Engineer: The target is SirA, a protein from Alphaproteobacteria, possibly a single domain of it. Target sequence: MTKHEKFSPAPFQLDITSEVCPLTFVKTKLMLEKMPVNSTLEIRLKGKEPLKNVPNSILEHGYVILSFKPEEPYGALDRIHRLLVHKN
The binder is a nanobody, numbered sequentially along the chain. Starting binder sequence: QVQLQESGGGLVQPGGSLRLSCAASGRSFSGAPKSWFRQAPGKEREFVAVALGDSGATFYADSVQGRFTVSRDDAKNTVYLQMNSLKPEDTAVYYCAIYDTRGNRIVKTYWGQGTQVTVSA

Predicted structure:
Amino acid sequence: MTKHEKFSPAPFQLDITSEVCPLTFVKTKLMLEKMPVNSTLEIRLKGKEPLKNVPNSILEHGYVILSFKPEEPYGALDRIHRLLVHKN
Amino acid sequence: QVQLQESGGGLVQPGGSLRLSCAASGRSFSGAPKSWFRQAPGKEREFVAVALGDSGATFYADSVQGRFTVSRDDAKNTVYLQMNSLKPEDTAVYYCAIYDTRGNRIVKTYWGQGTQVTVSA
């Protein structure tokens, strides 16, 4: 209980590691539009272009990024990352 | 009682540089995402840059990529925006935003009062 002072809902999940632009952003936007306000989305993504473009597009649409980290501590710069997005 | 104070704005010629600062007081925001936004006359407020606390990752609007650098000093509770190669279209009021988070949610967003940046010959 002490790791959460109040219960947080589990994040929604989206895996776009098999997608290319523009579907990476389109699928992300569609998911965020369906989600309740004050909820979160965890996205798995990889590749130079999605790693730059998906977070930028999220921010340009007024959503908030809480966390952006690679899944594995070592490897190529464009390896799988997890992106945690808050819909306010 | 949280207060965000932006500074560093002013009048500058095209091609010039400015460094904005946003100092928070009232509590620590170490680890929280810290952002810059701007609003030009007659336009909606737009995202400029963000510095994430967890990984150090930074993101920029396409219009400022390569010219602006966001950085943070969590010990000073401060986020910075270094603006180089300034253009007239960068003229705007610049605002900082700091997010109070609990786990995977935002509890509250704090906004500064804004600082004017004017780029004119």
């Amino acid at each position: 209980m002490t790791k959460h002072e109040k219960f947080s809902p589990a994040p929604f999940q989206l895996d776009i590691t098999s997608e290319v632009c523009p579907l990476t952003f389109v699928k992300t936007k569609l998911m965020l539009e369906k989600m309740p306000v004050n909820s979160t989305l965890e996205i798995r993504l990889k590749g130079k272009e999605p790693l730059k473009n998906v977070p930028n597009s999220i921010l340009e649409h007024g959503y908030v990024i809480l966390s952006f980290k690679p899944e594995e501590p070592y490897g190529a710069l464009d390896r799988i990352h997890r992106l945690l997005v808050h819909k306010n | 009682q949280v207060q965000l104070q932006e500074s560093g704005g002013g009048l500058v010629q095209p091609g010039g540089s400015l460094r904005l600062s946003c100092a928070a007081s009232g509590r620590s925001f170490s680890g929280a995402p810290k952002s810059w936004f701007r609003q030009a006359p007659g336009k909606e407020r737009e995202f400029v840059a963000v510095a994430l606390g967890d990984s150090g990752a930074t993101f920029y609007a396409d219009s400022v990529q390569g010219r602006f650098t966001v950085s943070r000093d969590d010990a000073k509770n401060t986020v910075y925006l270094q603006m180089n190669s300034l253009k007239p279209e960068d003229t705007a009021v610049y605002y900082c935003a700091i997010y109070d988070t609990r786990g995977n949610r935002i509890v509250k967003t704090y906004w500064g009062q804004g600082t004017q940046v004017t780029v004119s010959a």
Where does the binder sit?

Analyst: Mostly along a target strand, I65 to K69, with V64 beside it. The target's helix residues P55, L59 and E60 lie at one edge. Its loop residues P9 and P11 lie at another, near T40, L84 and H86. Much of this surface is greasy, but it also offers backbone hydrogen-bonding groups and a positive charge at K69. Nothing here was measured in a laboratory: the structures and the binding outcomes are all computed.

Engineer: Which binder residues matter at the outset?

Analyst: In CDR2, L52 packs on the target's I65, S67 and F68, F59 on P55, L59 and F68, and D54 and S55 hydrogen-bond to the strand. In CDR3, Y99, N104, R105 and I106 reach V64, T40, P9 and H86. P33 in CDR1 rests on L66. This design is the first baseline.

Engineer: The first step combines L52G, Y99I, N104Q and I106R. Would that be considered an affinity-maturing change?

Analyst: No, it is predicted to erode affinity, and by a large margin. L52 and I106 had packed on greasy target residues, Y99 on V64, and N104 had hydrogen-bonded to T40 and the backbone of P9. The model can't place the variant reliably, so its new contacts are unknown. One plausible factor is the charge I106R puts beside V64 and L66, though four substitutions share the result. The baseline stays.

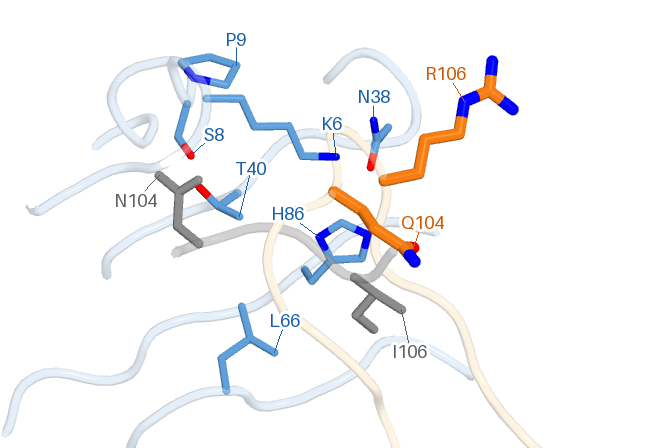
Close-up of N104Q and I106R laid onto the earlier pose, with old side chains gray, new ones orange and target residues, including P9, T40, L66 and H86, blue. Each close-up shows one of several predicted models, with close polar atoms joined by dashes; a bond that most other predictions lack is treated as absent in the text.

Engineer: Now S55L, Y99R, N104G and V107I. Is it correct to say that this variant outperforms the baseline in binding the target?

Analyst: Incorrect; it is predicted to underperform. S55's side chain had hydrogen-bonded to the backbone of the target's F68, whereas L55 packs on K69 and P70. R99 still packs on V64. G104 keeps only a hydrogen bond from its own backbone to T40, and residue 107 has no steady contact before or after. The lost polar side chains at 55 and 104 may contribute, but the step doesn't separate them. The baseline is unchanged.

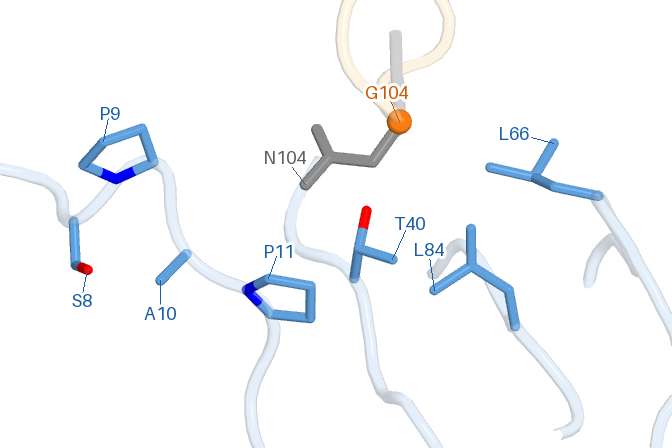
Close-up of N104G, with target residues including P9, P11, T40 and L84.

Engineer: A single substitution next, R105D in CDR3. Tighter, looser, or same binding?

Analyst: Looser, by prediction. R105 had packed on the target's P9. In the variant the binder settles in a different pose, and D105 comes only loosely near L30. The substitution swaps a positive charge for a negative one, which may be what disfavors the original placement. R105 stays in the baseline.

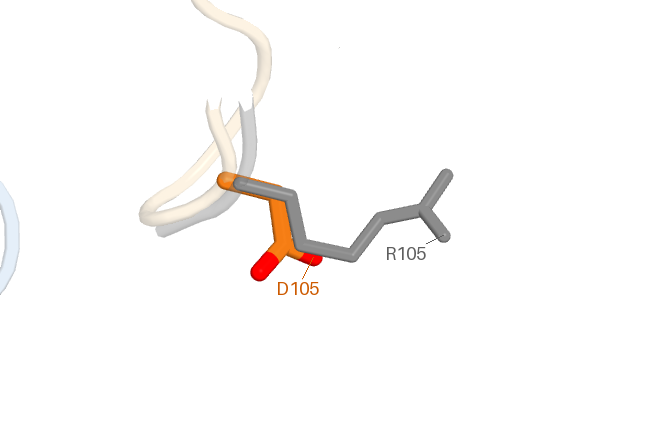
Close-up of R105D, the old binder laid onto the new pose, with no target residue close enough to be drawn.

Engineer: Next come F59M, R102T, N104Q and R105G together. True or false: this variant binds the target less tightly than the baseline does?

Analyst: True, according to the predictions, and much less tightly. F59 had covered P55, L59 and F68 on the target, N104 had bonded to P9 and T40, and R105 had packed on P9. R102 had only brushed S8. The variant's pose is too uncertain to read. Losing an aromatic ring at 59 and a long charged chain at 105 could both hurt, but neither can be singled out. The step isn't carried forward.

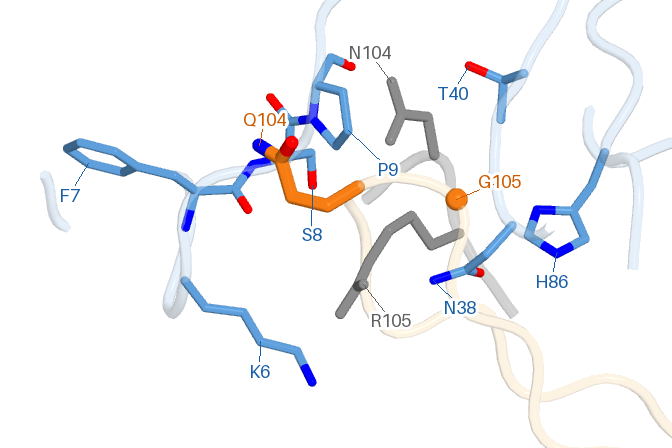
Close-up of N104Q and R105G laid onto the earlier pose, with target residues including P9, N38, T40 and H86.

Engineer: Back to one position: R105I. How should it be ranked against the baseline in binding the target?

Analyst: Well below it, in the predictions. Isoleucine is greasy and might be expected to suit P9, which R105 packs on, yet the model finds no trustworthy placement for the variant. Like aspartate, isoleucine lacks arginine's positive charge, so that charge may matter here, although the contacts show no charged partner for it. The baseline keeps R105.

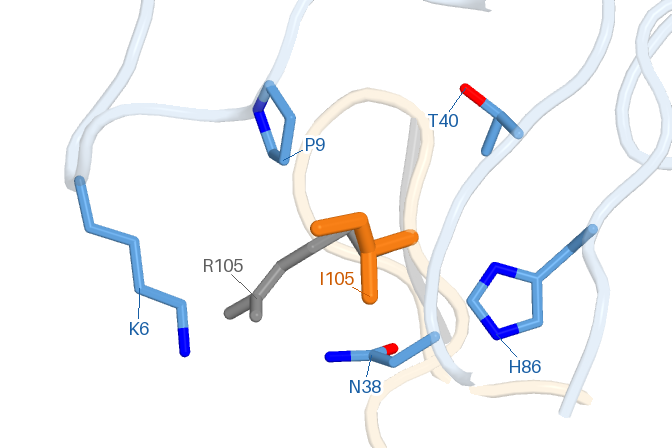
Close-up of R105I laid onto the earlier pose, with target residues including P9, N38 and T40.

Engineer: Assume P33M, L52M, Y99V and N104Y were introduced. Is binding to the target predicted to drop?

Analyst: Yes, sharply. P33 had rested on the target's L66, L52 on I65, S67 and F68, and Y99 on V64, while N104 had bonded to P9 and T40. No dependable pose emerges. Three of the replacements are still greasy, so loss of greasy character doesn't explain the drop; shape may. With four changes at once, the cause stays open, and so the baseline stands.

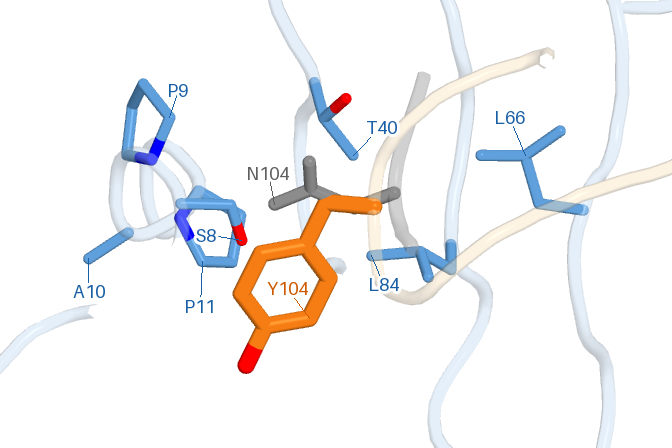
Close-up of N104Y, with target residues including P9, P11, T40 and L84.

Engineer: R105Y with I106V. Would this pair be considered affinity-maturing?

Analyst: No, it is predicted to erode affinity. R105 had packed on P9. I106 had packed on the target's V64, L66 and H86, and its backbone had hydrogen-bonded to H86. The variant's contacts can't be read with confidence. Tyrosine again removes the positive charge at 105, while valine is only slightly smaller than isoleucine, but the pair doesn't show which change matters. Neither is kept.

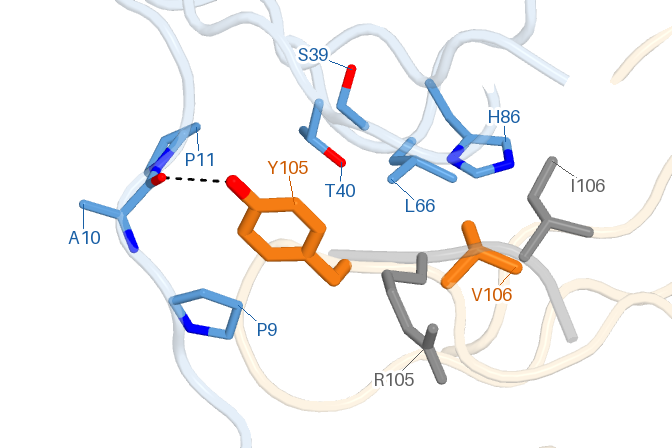
Close-up of R105Y and I106V, with target residues including P9, T40, L66 and H86.

Engineer: T101Y and N104F, both in CDR3. Is it correct to say that this variant outperforms the baseline in binding the target?

Analyst: Correct; it is predicted to outperform it. T101 had hardly met the target, whereas Y101 packs on L66 and hydrogen-bonds to its backbone. N104 gives up its side-chain bonds to P9 and T40, but F104 packs on P11 and L84 while its backbone bonds to T40. D54 loses its packing on K69, and I106 its packing on V64. Two aromatic rings covering greasy target residues is a likely reason, with credit shared between them. Y101 and F104 join the baseline.

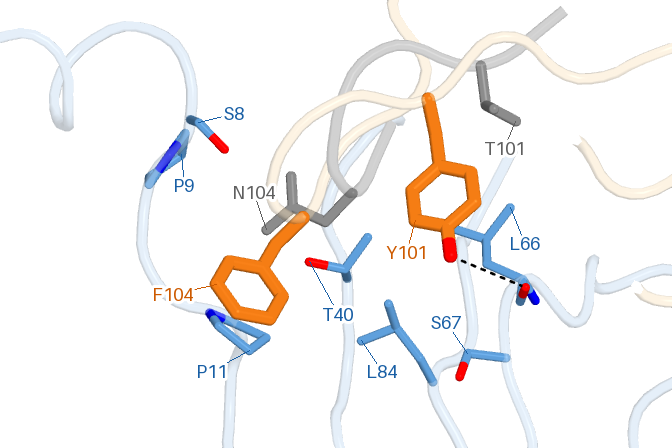
Close-up of T101Y and N104F, with target residues including P11, T40, L66 and L84.

Engineer: I106V returns, this time alone on the new baseline. Tighter, looser, or same?

Analyst: Tighter, by prediction. V106 packs on the target's L66 and H86, just as I106 did in this baseline, and D54 regains its packing on K69. Both side chains are greasy, so the contacts at 106 don't explain the gain; the shorter chain may simply fit better beside its neighbors. The baseline now carries Y101, F104 and V106.

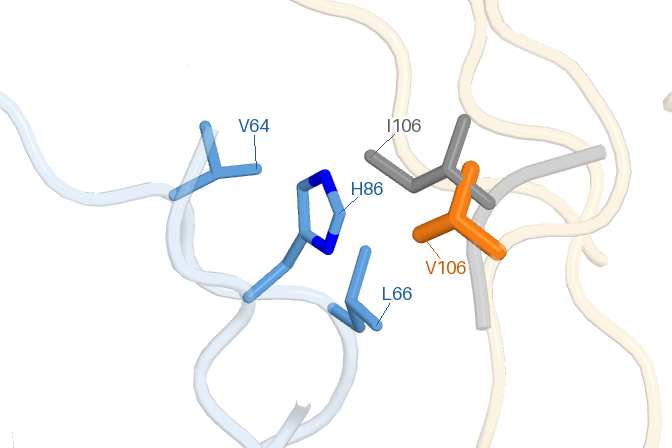
Close-up of I106V, with the target's V64, L66 and H86.

Engineer: R105K, then. True or false: it binds the target less tightly than the baseline does?

Analyst: False; binding is predicted to be roughly equal. K105 gives up the packing on P9 and sits only loosely near the target's N38 and T40. What it keeps is the positive charge, which the aspartate and isoleucine variants lacked. That suggests the charge matters more here than the contact with P9. With no gain, the baseline keeps arginine.

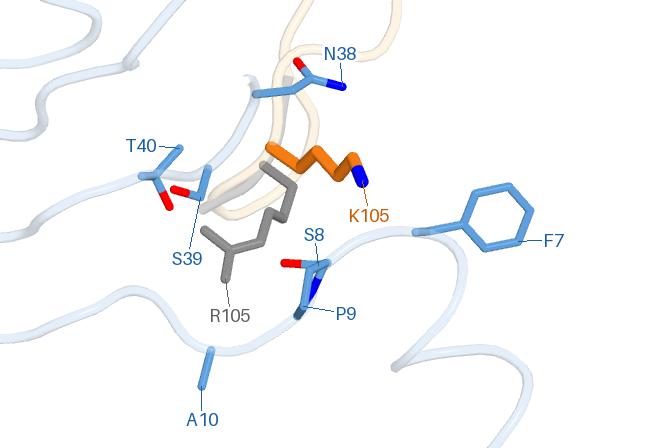
Close-up of R105K, with target residues including P9, N38 and T40.

Engineer: S28T in CDR1. How should it be ranked against the baseline in binding the target?

Analyst: Level with it, as far as the model can tell. Neither S28 nor T28 has a steady contact with the target, and the two side chains are similar in size and polarity. D54 loses its packing on K69, with no visible effect on the outcome. The baseline is unchanged.

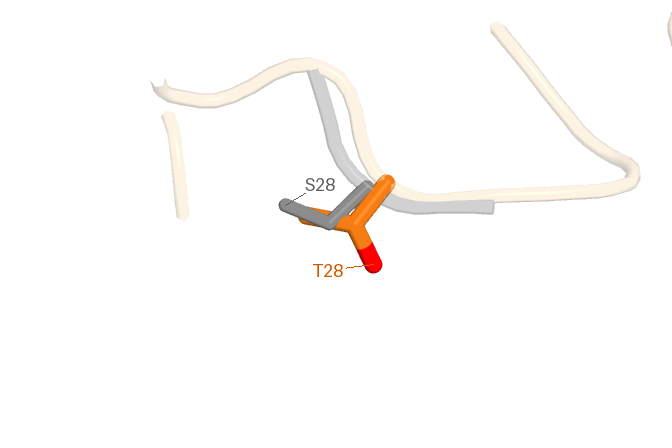
Close-up of S28T, with no target residue close enough to be drawn.

Engineer: Assume D54L were introduced. Is binding to the target predicted to drop?

Analyst: Yes, by a large margin, and from this substitution alone. D54 had hydrogen-bonded to the target's S67 and to the backbone of F68, and had packed on S67 and K69. Leucine can't make those hydrogen bonds and carries no negative charge to sit near K69, which probably accounts for the loss. Its own placement is unreliable. D54 stays.

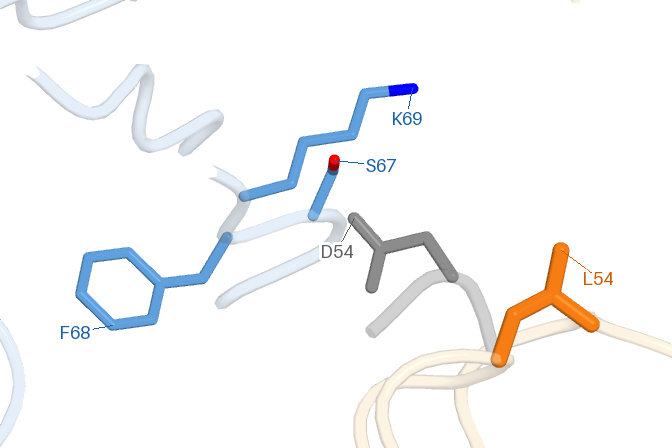
Close-up of D54L laid onto the earlier pose, with the target's S67, F68 and K69.

Engineer: Would P33I with Y101T be considered an affinity-maturing change?

Analyst: No, it is predicted to erode affinity severely. I33 still packs on L66, as P33 did. Y101 had packed on the target's L66 and L84 and bonded to the backbone of L66; T101 only grazes L66. Elsewhere, D54 trades its bond to the backbone of F68 for a salt bridge with K69, and V106 shifts its packing from L66 to V64. The lost tyrosine ring is the likelier culprit, but the pair isn't separated. The baseline holds.

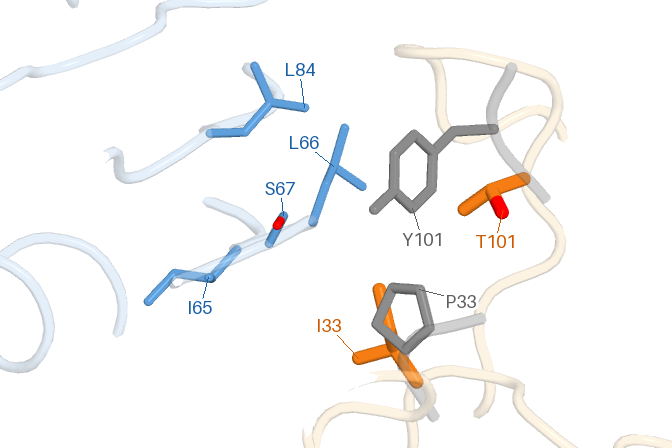
Close-up of P33I and Y101T, with the target's I65, L66, S67 and L84.

Engineer: G31T, K34M, Y99F and G103N. Is it correct to say that this variant outperforms the baseline in binding the target?

Analyst: Correct; it is predicted to do better. The contacts don't explain why. Y99 had packed on the target's V64 and L66, and F99 packs on V64 alone. Positions 31 and 34 have no steady contact before or after, and G103's faint touch on L84 disappears. Phenylalanine keeps the aromatic ring at 99, but the gain belongs to the group. All four substitutions enter the baseline.

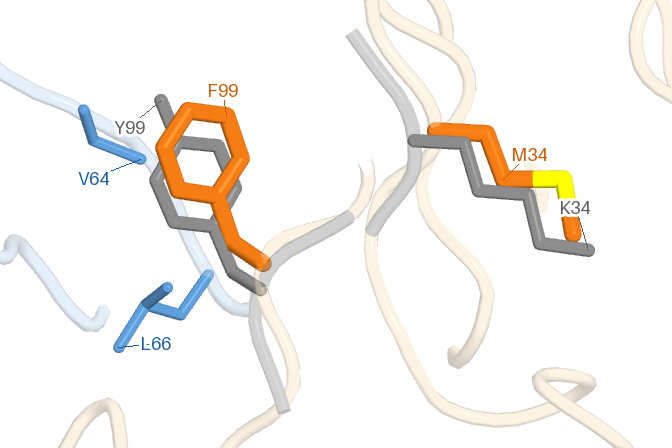
Close-up of K34M and Y99F, with the target's V64 and L66.

Engineer: Give a verdict on L52N, F59S, Y101E and F104V: tighter, looser, or same binding?

Analyst: Looser, and greatly so in the predictions. L52 and F59 had covered the target's I65 and F68, with F59 also on P55 and L59. Y101 had packed on L66 and L84, and F104 on P11 and L84. The variant has no pose worth reading. Three of the four changes put polar or charged groups where greasy ones had packed, a probable reason for the loss, though not one that can be divided among them. None is adopted.

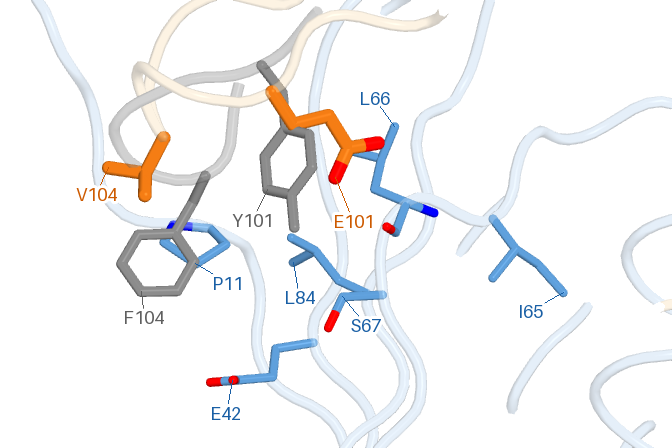
Close-up of Y101E and F104V laid onto the earlier pose, with target residues including P11, L66 and L84.

Engineer: P33T with S55L. True or false: the variant binds the target less tightly than the baseline does?

Analyst: False; binding is predicted to be about equal. P33 had packed on L66, while T33 hydrogen-bonds to the backbone of the target's I65 and L66. S55 had bonded to the backbone of F68 and packed on K69, but L55 has no steady contact. Y101 gains a bond to the backbone of L66, while D54 loses its bond to S67 and R105 its packing on P9. Gains and losses may offset each other. The baseline remains as it was.

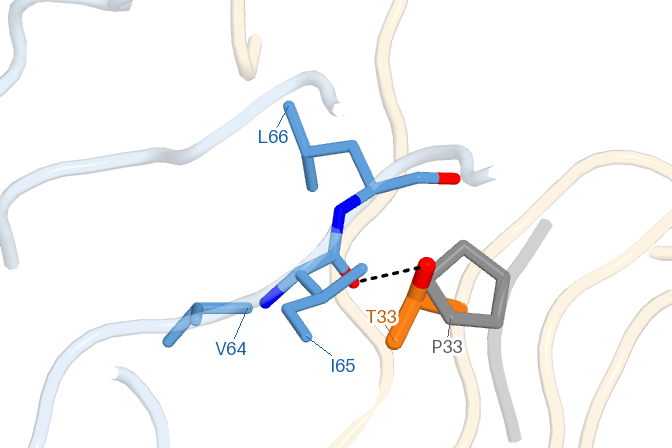
Close-up of P33T, with the target's V64, I65 and L66.

Engineer: How should the variant with P33W, D54R, F59N and F99M be ranked against the baseline?

Analyst: Far below it, by prediction. D54 had bonded to S67 and the backbone of F68, F59 had packed on P55, L59, I65 and F68, F99 on V64, and P33 on L66. The new arrangement can't be trusted. D54R puts a positive charge where the target already has K69, a likely source of repulsion, but the other three changes may also contribute. The baseline is kept.

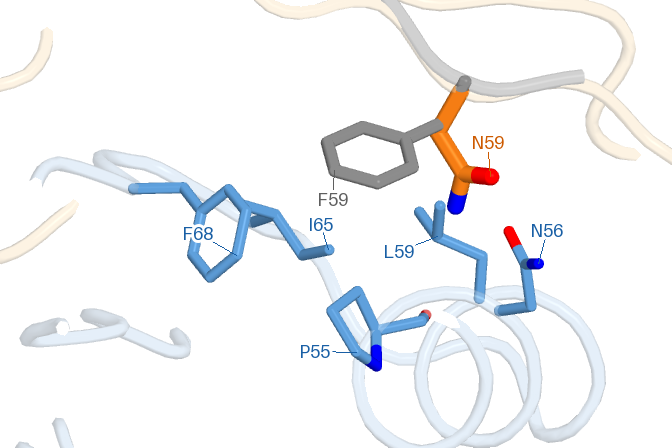
Close-up of F59N laid onto the earlier pose, with target residues including P55, L59 and F68.

Engineer: Assume P33E, S55A, A57Y and Y101I were introduced. Is binding predicted to drop?

Analyst: Yes, heavily. P33 had packed on L66, S55 had bonded to the backbone of F68, and Y101 had packed on the target's L66 and L84; A57 had barely met F68. No reliable pose replaces these contacts. A charged glutamate facing greasy L66 is one plausible problem, and the lost ring at 101 another, but the step can't apportion blame. The baseline doesn't change.

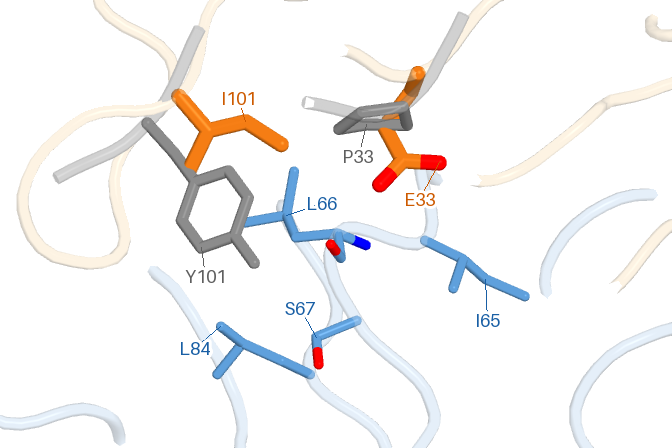
Close-up of P33E and Y101I, with the target's I65, L66, S67 and L84.

Engineer: Where does that leave the design?

Analyst: The overall best is the variant from the G31T, K34M, Y99F and G103N step, which also carries T101Y, N104F and I106V. It is predicted to bind far better than the start, though whether it really binds is unknown. Final binder sequence: QVQLQESGGGLVQPGGSLRLSCAASGRSFSTAPMSWFRQAPGKEREFVAVALGDSGATFYADSVQGRFTVSRDDAKNTVYLQMNSLKPEDTAVYYCAIFDYRNFRVVKTYWGQGTQVTVSA

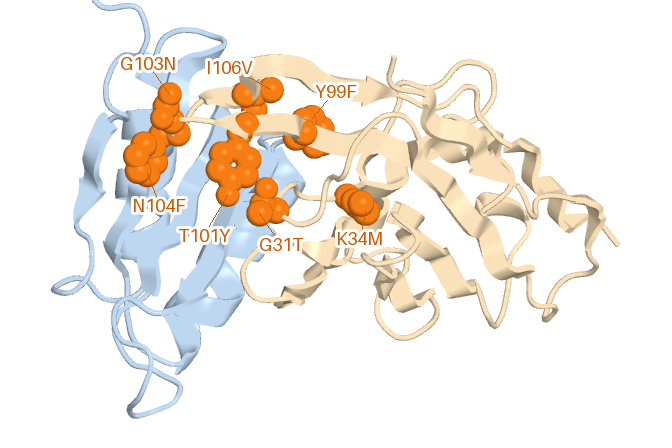
The whole final complex, with the target pale blue, the binder pale orange and the side chains that differ from the start shown as orange spheres.

Engineer: What does this target want from a binder?

Analyst: The predictions favor a greasy, largely aromatic surface with a few well-placed polar groups. D54 has the clearest polar role: leucine alone there is predicted to be very costly, so keep an acidic side chain that can bond to S67 and the backbone of F68 near K69. At 105, keep a positive charge: lysine matches arginine, while aspartate and isoleucine each lose.

Engineer: And the greasy positions?

Analyst: Aromatic side chains are favored at 101 and 104, against L66, L84 and P11, though those two gains came together. Phenylalanine at 104 has support that tyrosine lacks, since N104Y appeared only in a losing group. At 106, valine beats isoleucine once Y101 and F104 are in place. Leucine at 52 and phenylalanine at 59 are best left alone, as every group that altered them lost, but neither was tested singly. An aromatic at 99 also looks sensible, with the same doubt.

Engineer: Where is there freedom, and what should be avoided?

Analyst: Position 28 tolerates threonine. Position 33 may accept it too, although that was seen only alongside S55L, so serine at 55 remains the cautious choice. Avoid removing the charge at 105 or the acid at 54, and be wary of placing charged or small polar groups against the greasy strand.